# Lab notebook: mutations in a 64-residue minibinder against a DUF4354 family protein

The target is a DUF4354 family protein from Enterobacter kobei, and the sequence used here may be only one domain of it. The binder is a small designed protein of 64 residues.

Target sequence: MFYKIIMFVYAALIFPTFASQVDDIAVFAFENSIGSISDNRNEAYVKSFNVTITNLSNEKVDLKGLCLKAFSPDKQSFVLHEADEILLTGSLKGNESLDGQATFVSKNSDVHNASMLKISKSC

Starting binder sequence: NKNYLSPKDIEKRVLKHMREIKEKYKSQGVKNATVFISEEKLDGLKEVIPEVGGTKYYIELKNQ

Modelled complex:
Amino acid sequence: MFYKIIMFVYAALIFPTFASQVDDIAVFAFENSIGSISDNRNEAYVKSFNVTITNLSNEKVDLKGLCLKAFSPDKQSFVLHEADEILLTGSLKGNESLDGQATFVSKNSDVHNASMLKISKSC
Amino acid sequence: NKNYLSPKDIEKRVLKHMREIKEKYKSQGVKNATVFISEEKLDGLKEVIPEVGGTKYYIELKNQ
Repeated sequence: MFYKIIMFVYAALIFPTFASQVDDIAVFAFENSIGSISDNRNEAYVKSFNVTITNLSNEKVDLKGLCLKAFSPDKQSFVLHEADEILLTGSLKGNESLDGQATFVSKNSDVHNASMLKISKSC
Repeated sequence: NKNYLSPKDIEKRVLKHMREIKEKYKSQGVKNATVFISEEKLDGLKEVIPEVGGTKYYIELKNQ
């Protein structure tokens, strides 16, 4: 009984509130351009955004290990094609922001419907 | 506690960054923007300050 109570308390002490770290990141996205890339018989469609990533918390956040994702209103997600390195590996002090450009890609034109960007722990 | 932020503090920070971003891009004529904020944070703001409302903020950047 007593040992099980101690283990429960210890587990509670190590139960992280770190999940809220991603929850405190806001992503502001502005459509920059749309287009396509063609080579031989392949065509890919692209959409780029001006991006501001903001840390709304007081705790420093490291973007390395997190993923920048784009979504259309129907909640389809799109693959990151390229982004300014600071958006991928930067760090943010409390209430600090980072700016850069990011480009997303799809094999059809669905990426042109992308409107919302999000930082996620799940890649 | 230095790490605690009330829903009102979060709202203030969001509004501050929205204003700074609007100023940064005003010369480019960007008309629309999107912002993602966690639903838990926004729902808390909505409950405390209903006029802020919604699960995400849309920024319409107007030309000068």

The site on the target is built mostly from strands. One edge runs through Val27, Phe28, Ala29 and Phe30, with a second strand, Ser115 to Lys118, close by. Around these lie a loop from Leu56 to Glu59, a polar stretch at Asn95, Glu96 and Ser97, and the acids Asp23, Asp24 and Asp99. In the starting design, the binder's first helix lies over Phe28, Leu56 and Asn95, while its first strand pairs with the target's edge at Val27 and Ala29.

Structures and outcomes here are all computed, never measured: each mutation is judged from a modelled complex and how favorable its interface looks. Every round mutates the current baseline, the best design so far.

## Round 1: L5K + H17I + V35Y

Three binder positions change. Leu5, in the N-terminal loop, rests against target Ser57 and Asn58. His17, on the first helix, touches Phe28 and Thr54 and hydrogen-bonds to both the side chain and the backbone of Asn95. Val35, on the first strand, sits against Phe28.

Taken together, the L5K + H17I + V35Y variant may well bind the target less tightly than the baseline, by prediction, so the baseline stays. The modelled pose is too uncertain to read new contacts. One possible factor is that isoleucine's side chain cannot hydrogen-bond to Asn95, but the three mutations cannot be separated.

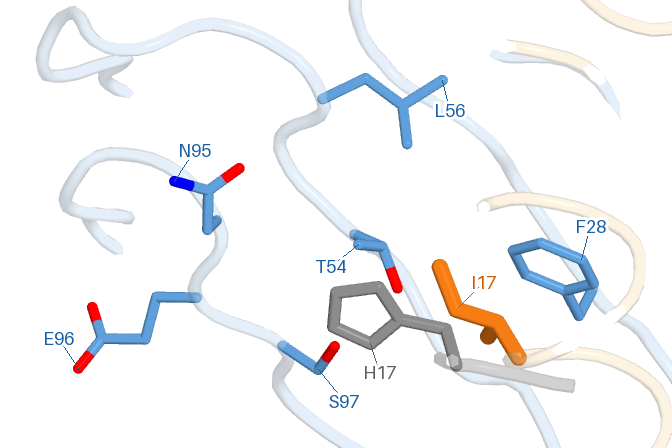
Close-up of H17I with target Phe28, Thr54, Leu56, Asn95, Glu96 and Ser97; the old side chain is gray, the new one orange and the target's residues blue. In every panel, a dashed line is a polar contact in that particular model; the text counts only contacts that most of the models share.

## Round 2: H17Y + Q28S + F36E

His17 changes again, from the same contacts. Gln28, late in the first helix, only grazes target Asn50. Phe36, on the first strand, shares a backbone-to-backbone hydrogen bond with Val27 and lays its ring against Lys118.

H17Y + Q28S + F36E vs. the baseline: much weaker, as predicted. The baseline is kept. The model does not settle on a trustworthy pose, so the contacts cannot say which mutation does the harm. Glu36 does put a charge where a greasy ring was, which may be part of it.

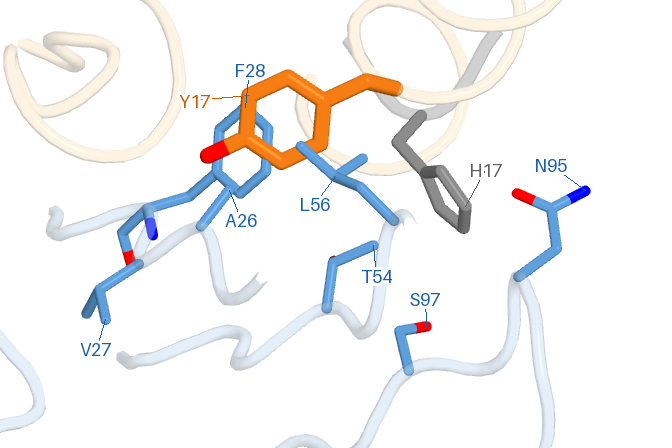
Close-up of H17Y, laid onto the earlier design's pose, with target Ala26, Val27, Phe28, Thr54, Leu56, Asn95 and Ser97.

## Round 3: V14I + T34S + G44I

Val14, on the first helix, touches target Leu56. Thr34, on the first strand, pairs backbone to backbone with Ala29, hydrogen-bonds through its side chain to the backbone of Ser115, and touches Ser115 and Met116. Gly44, in the second helix, has no lasting contact with the target.

Variant V14I + T34S + G44I -> predicted affinity: large gain. It becomes the new baseline. Ile14 stays on Leu56, and Ser34 keeps both hydrogen bonds and its touch on Met116. Ile44 still meets nothing on the target. Elsewhere, His17 now touches Glu96 instead of Phe28, and Phe36 reaches Val27. Ile14 offers Leu56 a slightly larger greasy surface, which may help, but these contacts do not explain so large a gain or divide the credit.

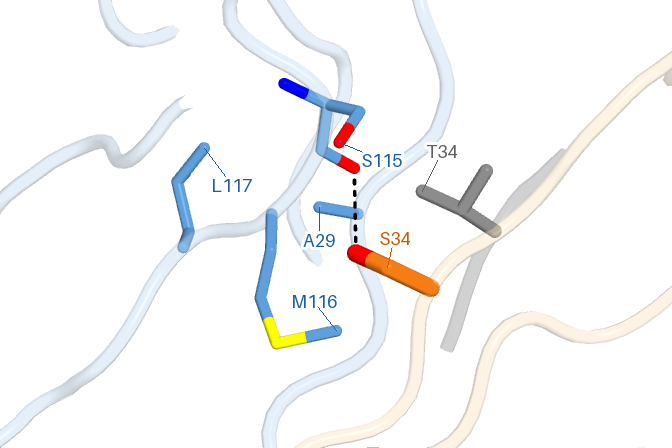
Close-up of T34S with target Ala29, Ser115, Met116 and Leu117.

## Round 4: K2F + Y57H + Q64L

Lys2, near the N-terminus, makes a hydrogen bond from its backbone to target Asn58. Tyr57, in a loop, lightly brushes Phe28 and Phe30. Gln64, the last residue, has no lasting target contact.

Bottom line on K2F + Y57H + Q64L: poorer binding is predicted, and the baseline does not move. Leu64 gains a contact with Phe30, but Phe2 and His57 find no stable partner. Glu60 of the binder also loses its salt bridge with target Lys75. A likely contributor is the loss of Tyr57's large aromatic ring beside the two phenylalanines, though no variant isolates it.

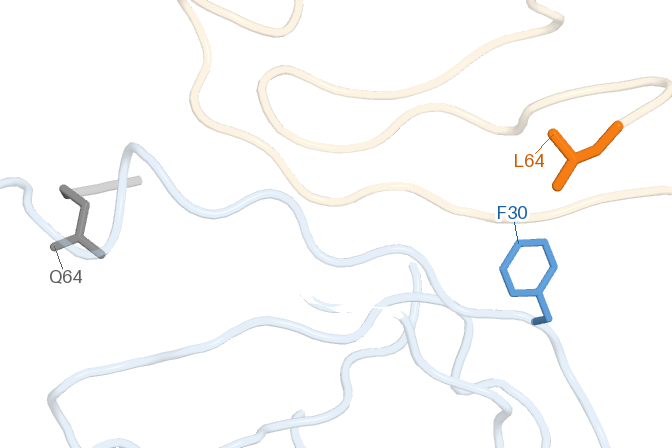
Close-up of Q64L, with the old binder laid onto the new pose, and target Phe30.

## Round 5: N3D + L5A + V35A

Asn3 hydrogen-bonds to target Glu59. Leu5 lies against Ser57 and Asn58, and Val35 against Phe28.

Scored on its modelled complex, the N3D + L5A + V35A variant gets a predicted verdict of strongly detrimental. The baseline remains. The whole pose shifts. Asp3 now bonds to Asn58 rather than Glu59, Ala5 only skims Leu56, and Ala35 still meets Phe28. His17 loses Glu96, and Phe36 loses Val27. Cutting two greasy side chains down to alanine probably weakens the grip, but Asp3 may share the blame.

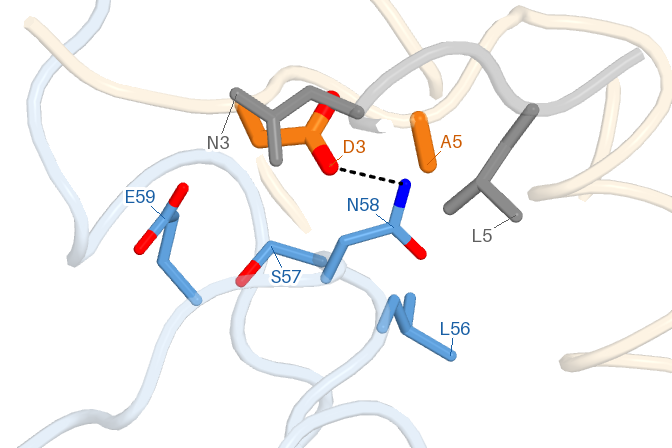
Close-up of L5A and N3D with target Leu56, Ser57, Asn58 and Glu59.

## Round 6: L61V

Leu61, on the binder's second strand, has no lasting contact with the target in the baseline.

Taken alone, the L61V variant may well bind the target less tightly than the baseline, according to the model, so it is set aside. Val61 makes no lasting contact either. The one recorded change is at Ser38, which loses its hydrogen bond to the backbone of target Asp23. The contacts do not explain why a smaller side chain at position 61 would cause this.

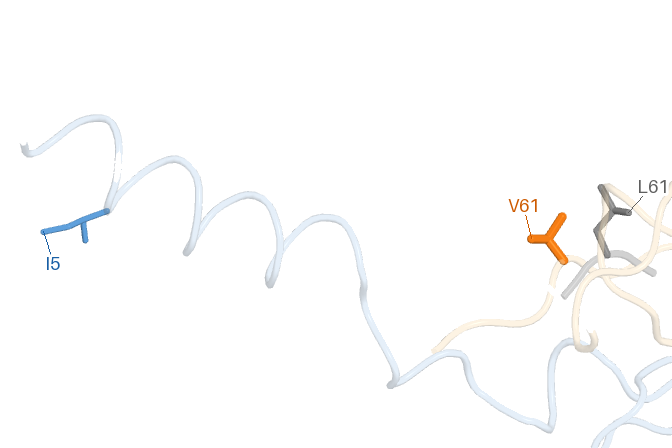
Close-up of L61V with target Ile5.

## Round 7: L5Y + K46V + Q64N

Leu5 again starts from its place on Ser57 and Asn58. Lys46, in the second helix, and Gln64, at the C-terminus, have no stable target contacts.

L5Y + K46V + Q64N vs. the baseline: much weaker in the prediction. The baseline carries on unchanged. With no reliable pose, the new contacts are unknown. Tyr5 is the only mutation at an established contact, and its larger ring may not fit where leucine did, but that is a guess.

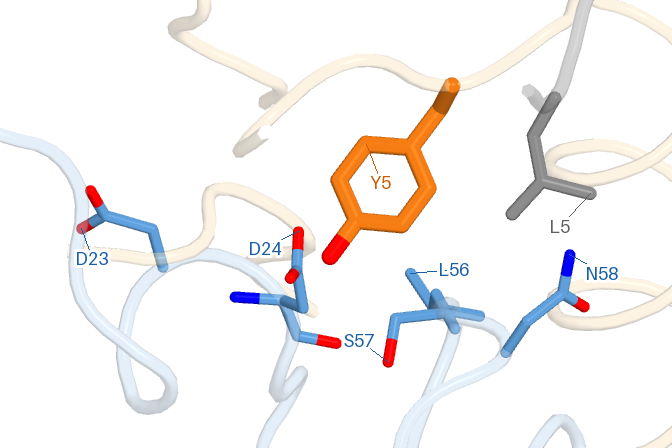
Close-up of L5Y, laid onto the earlier design's pose, with target Asp23, Asp24, Leu56, Ser57 and Asn58.

## Round 8: I21A + A33I + F36M

Ile21, on the first helix, touches target Phe28, Phe30 and Thr52. Ala33, at the start of the first strand, touches Phe30. Phe36 keeps its backbone pairing with Val27, and its ring touches Val27, Lys118 and Ile119.

Variant I21A + A33I + F36M -> predicted affinity: large loss. The baseline holds. Ala21 reaches only Phe30, while Ile33 covers both Phe28 and Phe30. Met36 keeps the backbone pairing but touches only Lys118. Ile21's lost bulk against the aromatic patch is a plausible cause, not an isolated one.

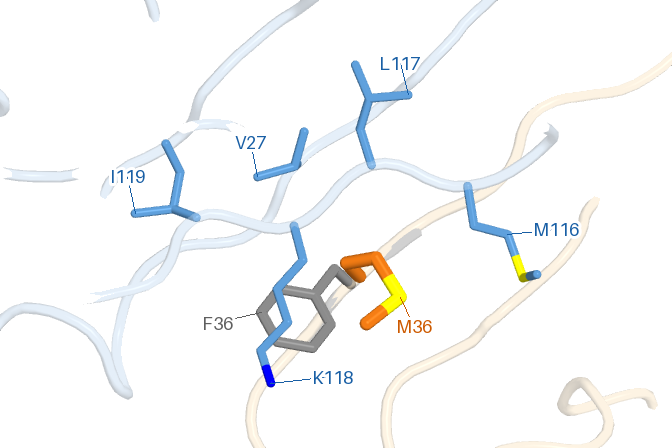
Close-up of F36M with target Val27, Met116, Leu117, Lys118 and Ile119.

## Round 9: F36A

Phe36 now changes alone, from the same backbone pairing with Val27 and the same contacts with Val27, Lys118 and Ile119.

Bottom line on F36A: improved binding is predicted, and this variant becomes the new baseline. Ala36 keeps the backbone hydrogen bond and touches Met116. Ile37 gains Leu56, but Glu60 loses its salt bridge with Lys75 and Tyr25 loses Asn50. The tally of contacts does not account for the gain. Perhaps a small side chain simply lets the strands sit together more comfortably.

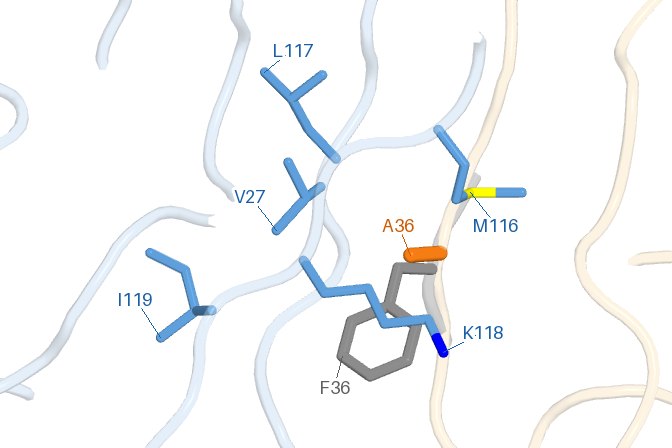
Close-up of F36A with target Val27, Met116, Leu117, Lys118 and Ile119.

## Round 10: M18I

Met18, on the first helix, lies against target Phe28.

Scored by itself, the M18I variant draws a predicted verdict of detrimental, leaving the baseline in place. Ile18 still touches Phe28, so the listed contacts show no difference. Methionine's longer, unbranched chain may suit the ring better than isoleucine's branched one.

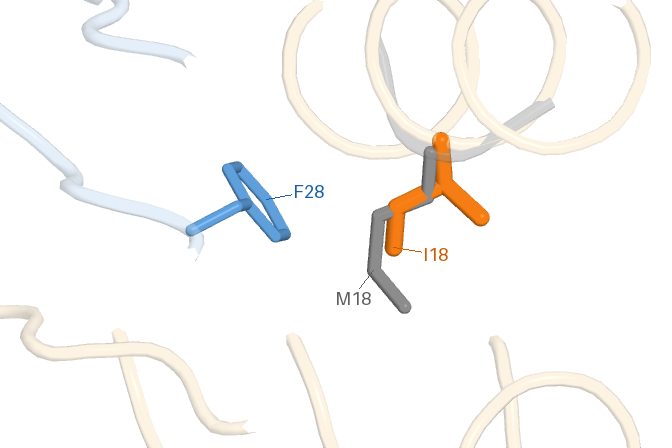
Close-up of M18I with target Phe28.

## Round 11: H17K + M18I + Y58I

In this baseline His17 touches target Thr54 and Glu96 and hydrogen-bonds to the side chain and backbone of Asn95. Met18 lies on Phe28. Tyr58, on the second strand, has no lasting target contact.

Taken together, the H17K + M18I + Y58I variant may well bind much less tightly than the baseline, the model suggests, and it goes no further. Lys17 moves to Phe28 and hydrogen-bonds to Ser97, giving up Asn95. Ile18 barely reaches Phe28, and Ile58 still finds no stable partner. Neighboring Lys16 also loses its hydrogen bond to the backbone of Asn95. Losing these polar links to Asn95 is a likely part of the cost.

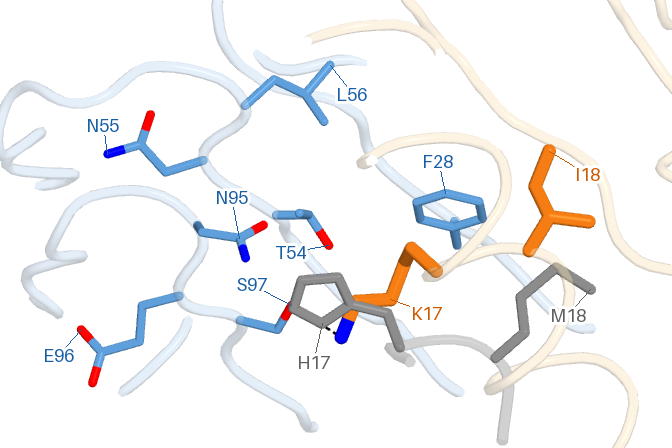
Close-up of H17K and M18I with target Phe28, Thr54, Asn55, Leu56, Asn95, Glu96 and Ser97.

## Round 12: H17K + E23K + K46L

His17 starts from the same contacts as before. Glu23, on the first helix, and Lys46, on the second, have no lasting contact with the target.

H17K + E23K + K46L vs. the baseline: predicted to be much weaker. The baseline is retained. No dependable pose emerges, so the contacts cannot divide the loss. His17 is the only one of the three with established target contacts to lose, which makes it a reasonable suspect.

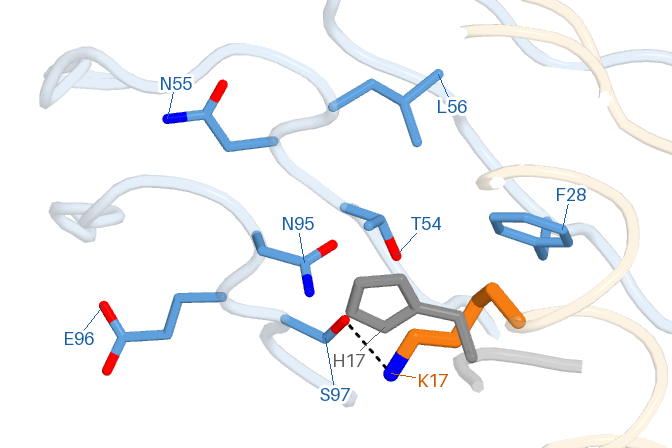
Close-up of H17K with target Phe28, Thr54, Asn55, Leu56, Asn95, Glu96 and Ser97.

## Round 13: H17K

Here the histidine mutation stands alone, again replacing a side chain that touches Thr54 and Glu96 and hydrogen-bonds to Asn95.

Variant H17K -> predicted affinity: large loss, with the baseline unchanged. Lys17 touches Phe28 and Thr54 and hydrogen-bonds to Ser97, but both of His17's links to Asn95 are gone, as is Lys16's to the Asn95 backbone. The new bond to Ser97 apparently does not make up for them. With nothing else mutated, this loss belongs to position 17.

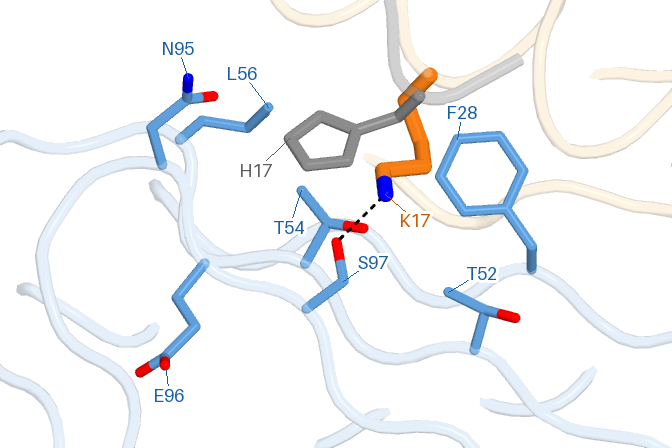
Close-up of H17K with target Phe28, Thr52, Thr54, Leu56, Asn95, Glu96 and Ser97.

## Round 14: P50K + Y58I + E60A

Pro50, in the second helix, and Tyr58, on the second strand, have no lasting target contacts. Glu60, also on the second strand, just grazes Met116.

Bottom line on P50K + Y58I + E60A: improved binding is predicted, and the variant becomes the baseline. Ile58 and Ala60 both settle against Met116, while Lys50 meets nothing on the target. Leu61 gains a hydrogen bond from its backbone to Lys118. Uncharged, greasy side chains probably suit Met116 better than Glu60 did, though the three mutations are not separated.

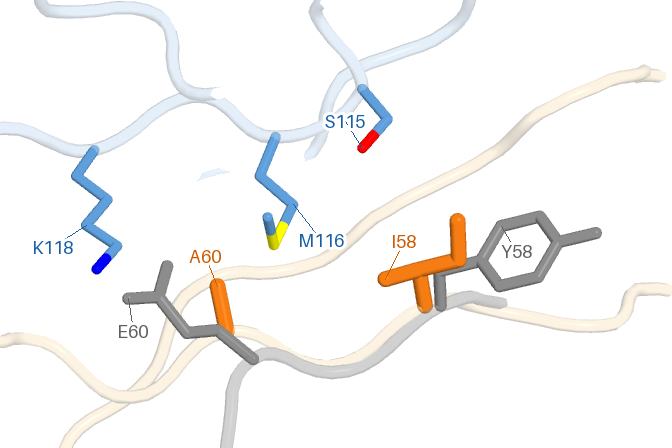
Close-up of E60A and Y58I with target Ser115, Met116 and Lys118.

## Round 15: A36P + I37A + A60V

Ala36 pairs backbone to backbone with target Val27 and touches Lys118. Ile37, next along the strand, touches Ala26. Ala60 rests on Met116.

Scored as a trio, the A36P + I37A + A60V variant has a predicted verdict of strongly detrimental. The baseline stands. Its pose is too uncertain to interpret. Proline is generally a poor fit within a paired strand, so A36P may disturb the pairing with Val27, but the other two mutations remain possible causes.

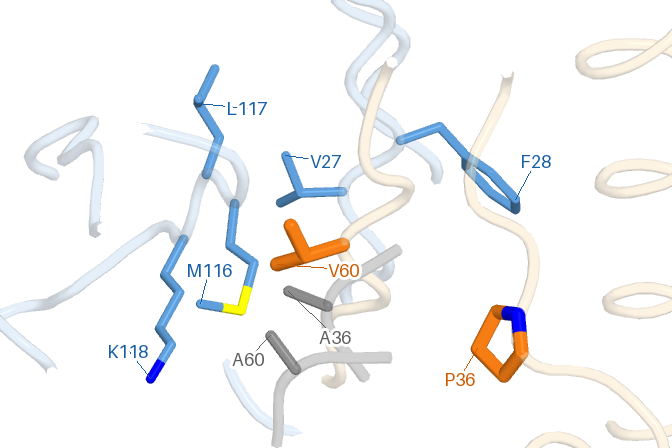
Close-up of A36P and A60V, laid onto the earlier design's pose, with target Val27, Phe28, Met116, Leu117 and Lys118.

## Round 16: N3F + A60Q + L61F

Asn3 touches target Glu59 and hydrogen-bonds to it. Ala60 rests on Met116, and Leu61 hydrogen-bonds through its backbone to Lys118.

Taken together, the N3F + A60Q + L61F variant may well bind less tightly than the baseline, by the model's estimate, so nothing is carried over. Phe3 has no stable partner. Gln60 stays on Met116 and adds a side-chain hydrogen bond to the backbone of Leu117, and Phe61 keeps the backbone bond to Lys118. The clearest loss is at position 3, where a greasy ring cannot replace asparagine's polar link to Glu59, though it may not be the whole cause.

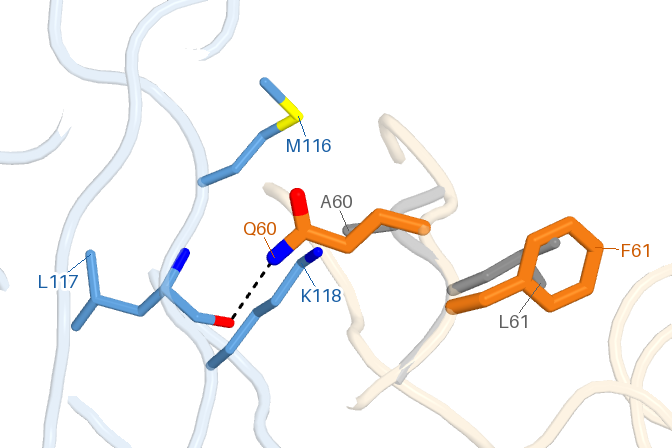
Close-up of A60Q and L61F with target Met116, Leu117 and Lys118.

## Round 17: M18Y

Met18 again starts against target Phe28.

M18Y vs. the baseline: weaker, as predicted, so the baseline is not replaced. Tyr18 only skims Phe28. Asn3 loses its contact with Glu59, and Lys16 its hydrogen bond to the backbone of Asn95. Tyrosine's rigid bulk may fit poorly in methionine's place.

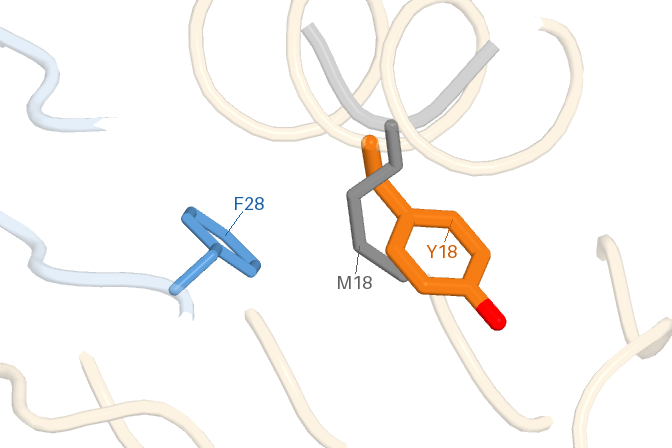
Close-up of M18Y with target Phe28.

## Round 18: N32E

Asn32, in the loop before the first strand, pairs backbone to backbone with target Glu31. Its side chain also hydrogen-bonds to Glu31.

Variant N32E -> predicted affinity: parity, or close to it. The baseline stays. Glu32 loses these links and only brushes Phe30, plausibly because two like charges repel. Lys24 gains a contact with Asp99 and Ala60 one with Lys118, while Ile21 and Ala33 lose Phe30. Why the balance comes out even is not clear from the contacts.

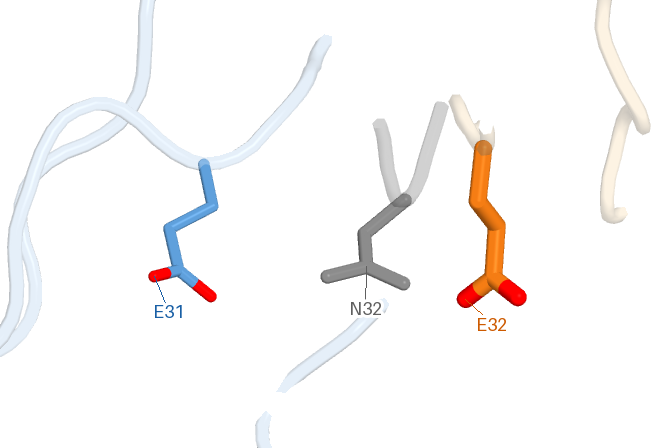
Close-up of N32E with target Glu31.

## The baseline after N32E

The best design overall is the one from Round 14. It carries V14I, T34S, F36A, G44I, P50K, Y58I and E60A, and is predicted to bind far better than the starting design.

Final binder sequence: NKNYLSPKDIEKRILKHMREIKEKYKSQGVKNASVAISEEKLDILKEVIKEVGGTKYIIALKNQ

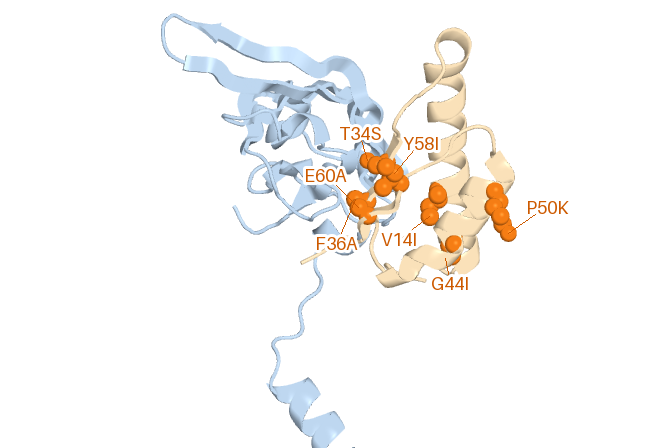
The whole final complex, with the target pale blue, the binder pale orange, and the side chains that differ from the start as orange spheres.

## What this target wants from a binder

The predictions favor a helix that meets both the polar and the greasy parts of the site. Position 17 is the clearest case: histidine links to Asn95, and lysine alone costs a great deal. Isoleucine and tyrosine there appear only in losing combinations. Position 18 favors methionine against Phe28, since isoleucine and tyrosine each do worse alone. Ile14 on Leu56 and Ile21 on Phe28, Phe30 and Thr52 supply greasy contact, though neither is tested alone.

On the pairing strand, the predictions favor a small residue at position 36, where alanine beats phenylalanine in a direct test. Glutamate, methionine and proline there come only with other mutations, in losing variants. At position 34, serine and threonine both keep the hydrogen bond to the Ser115 backbone. Beside Met116, isoleucine at 58 and alanine at 60 belong to a winning set, but their separate shares are unknown. Leucine at 61 is favored over valine.

In the N-terminal loop, Asn3 offers Glu59 a polar partner and Leu5 a greasy surface for Ser57 and Asn58. Every replacement tried at either position sits in a losing combination, so caution is wise but not proof. Position 32 tolerates asparagine or glutamate about equally.

Finally, the target's acids suit positive side chains: in the final model Lys24, Lys41 and Lys62 form salt bridges with Asp99, Asp24 and Asp23. Binder Glu40 lies near Asp24 with the same charge, which looks unfavorable, but neither it nor those lysines are mutated here.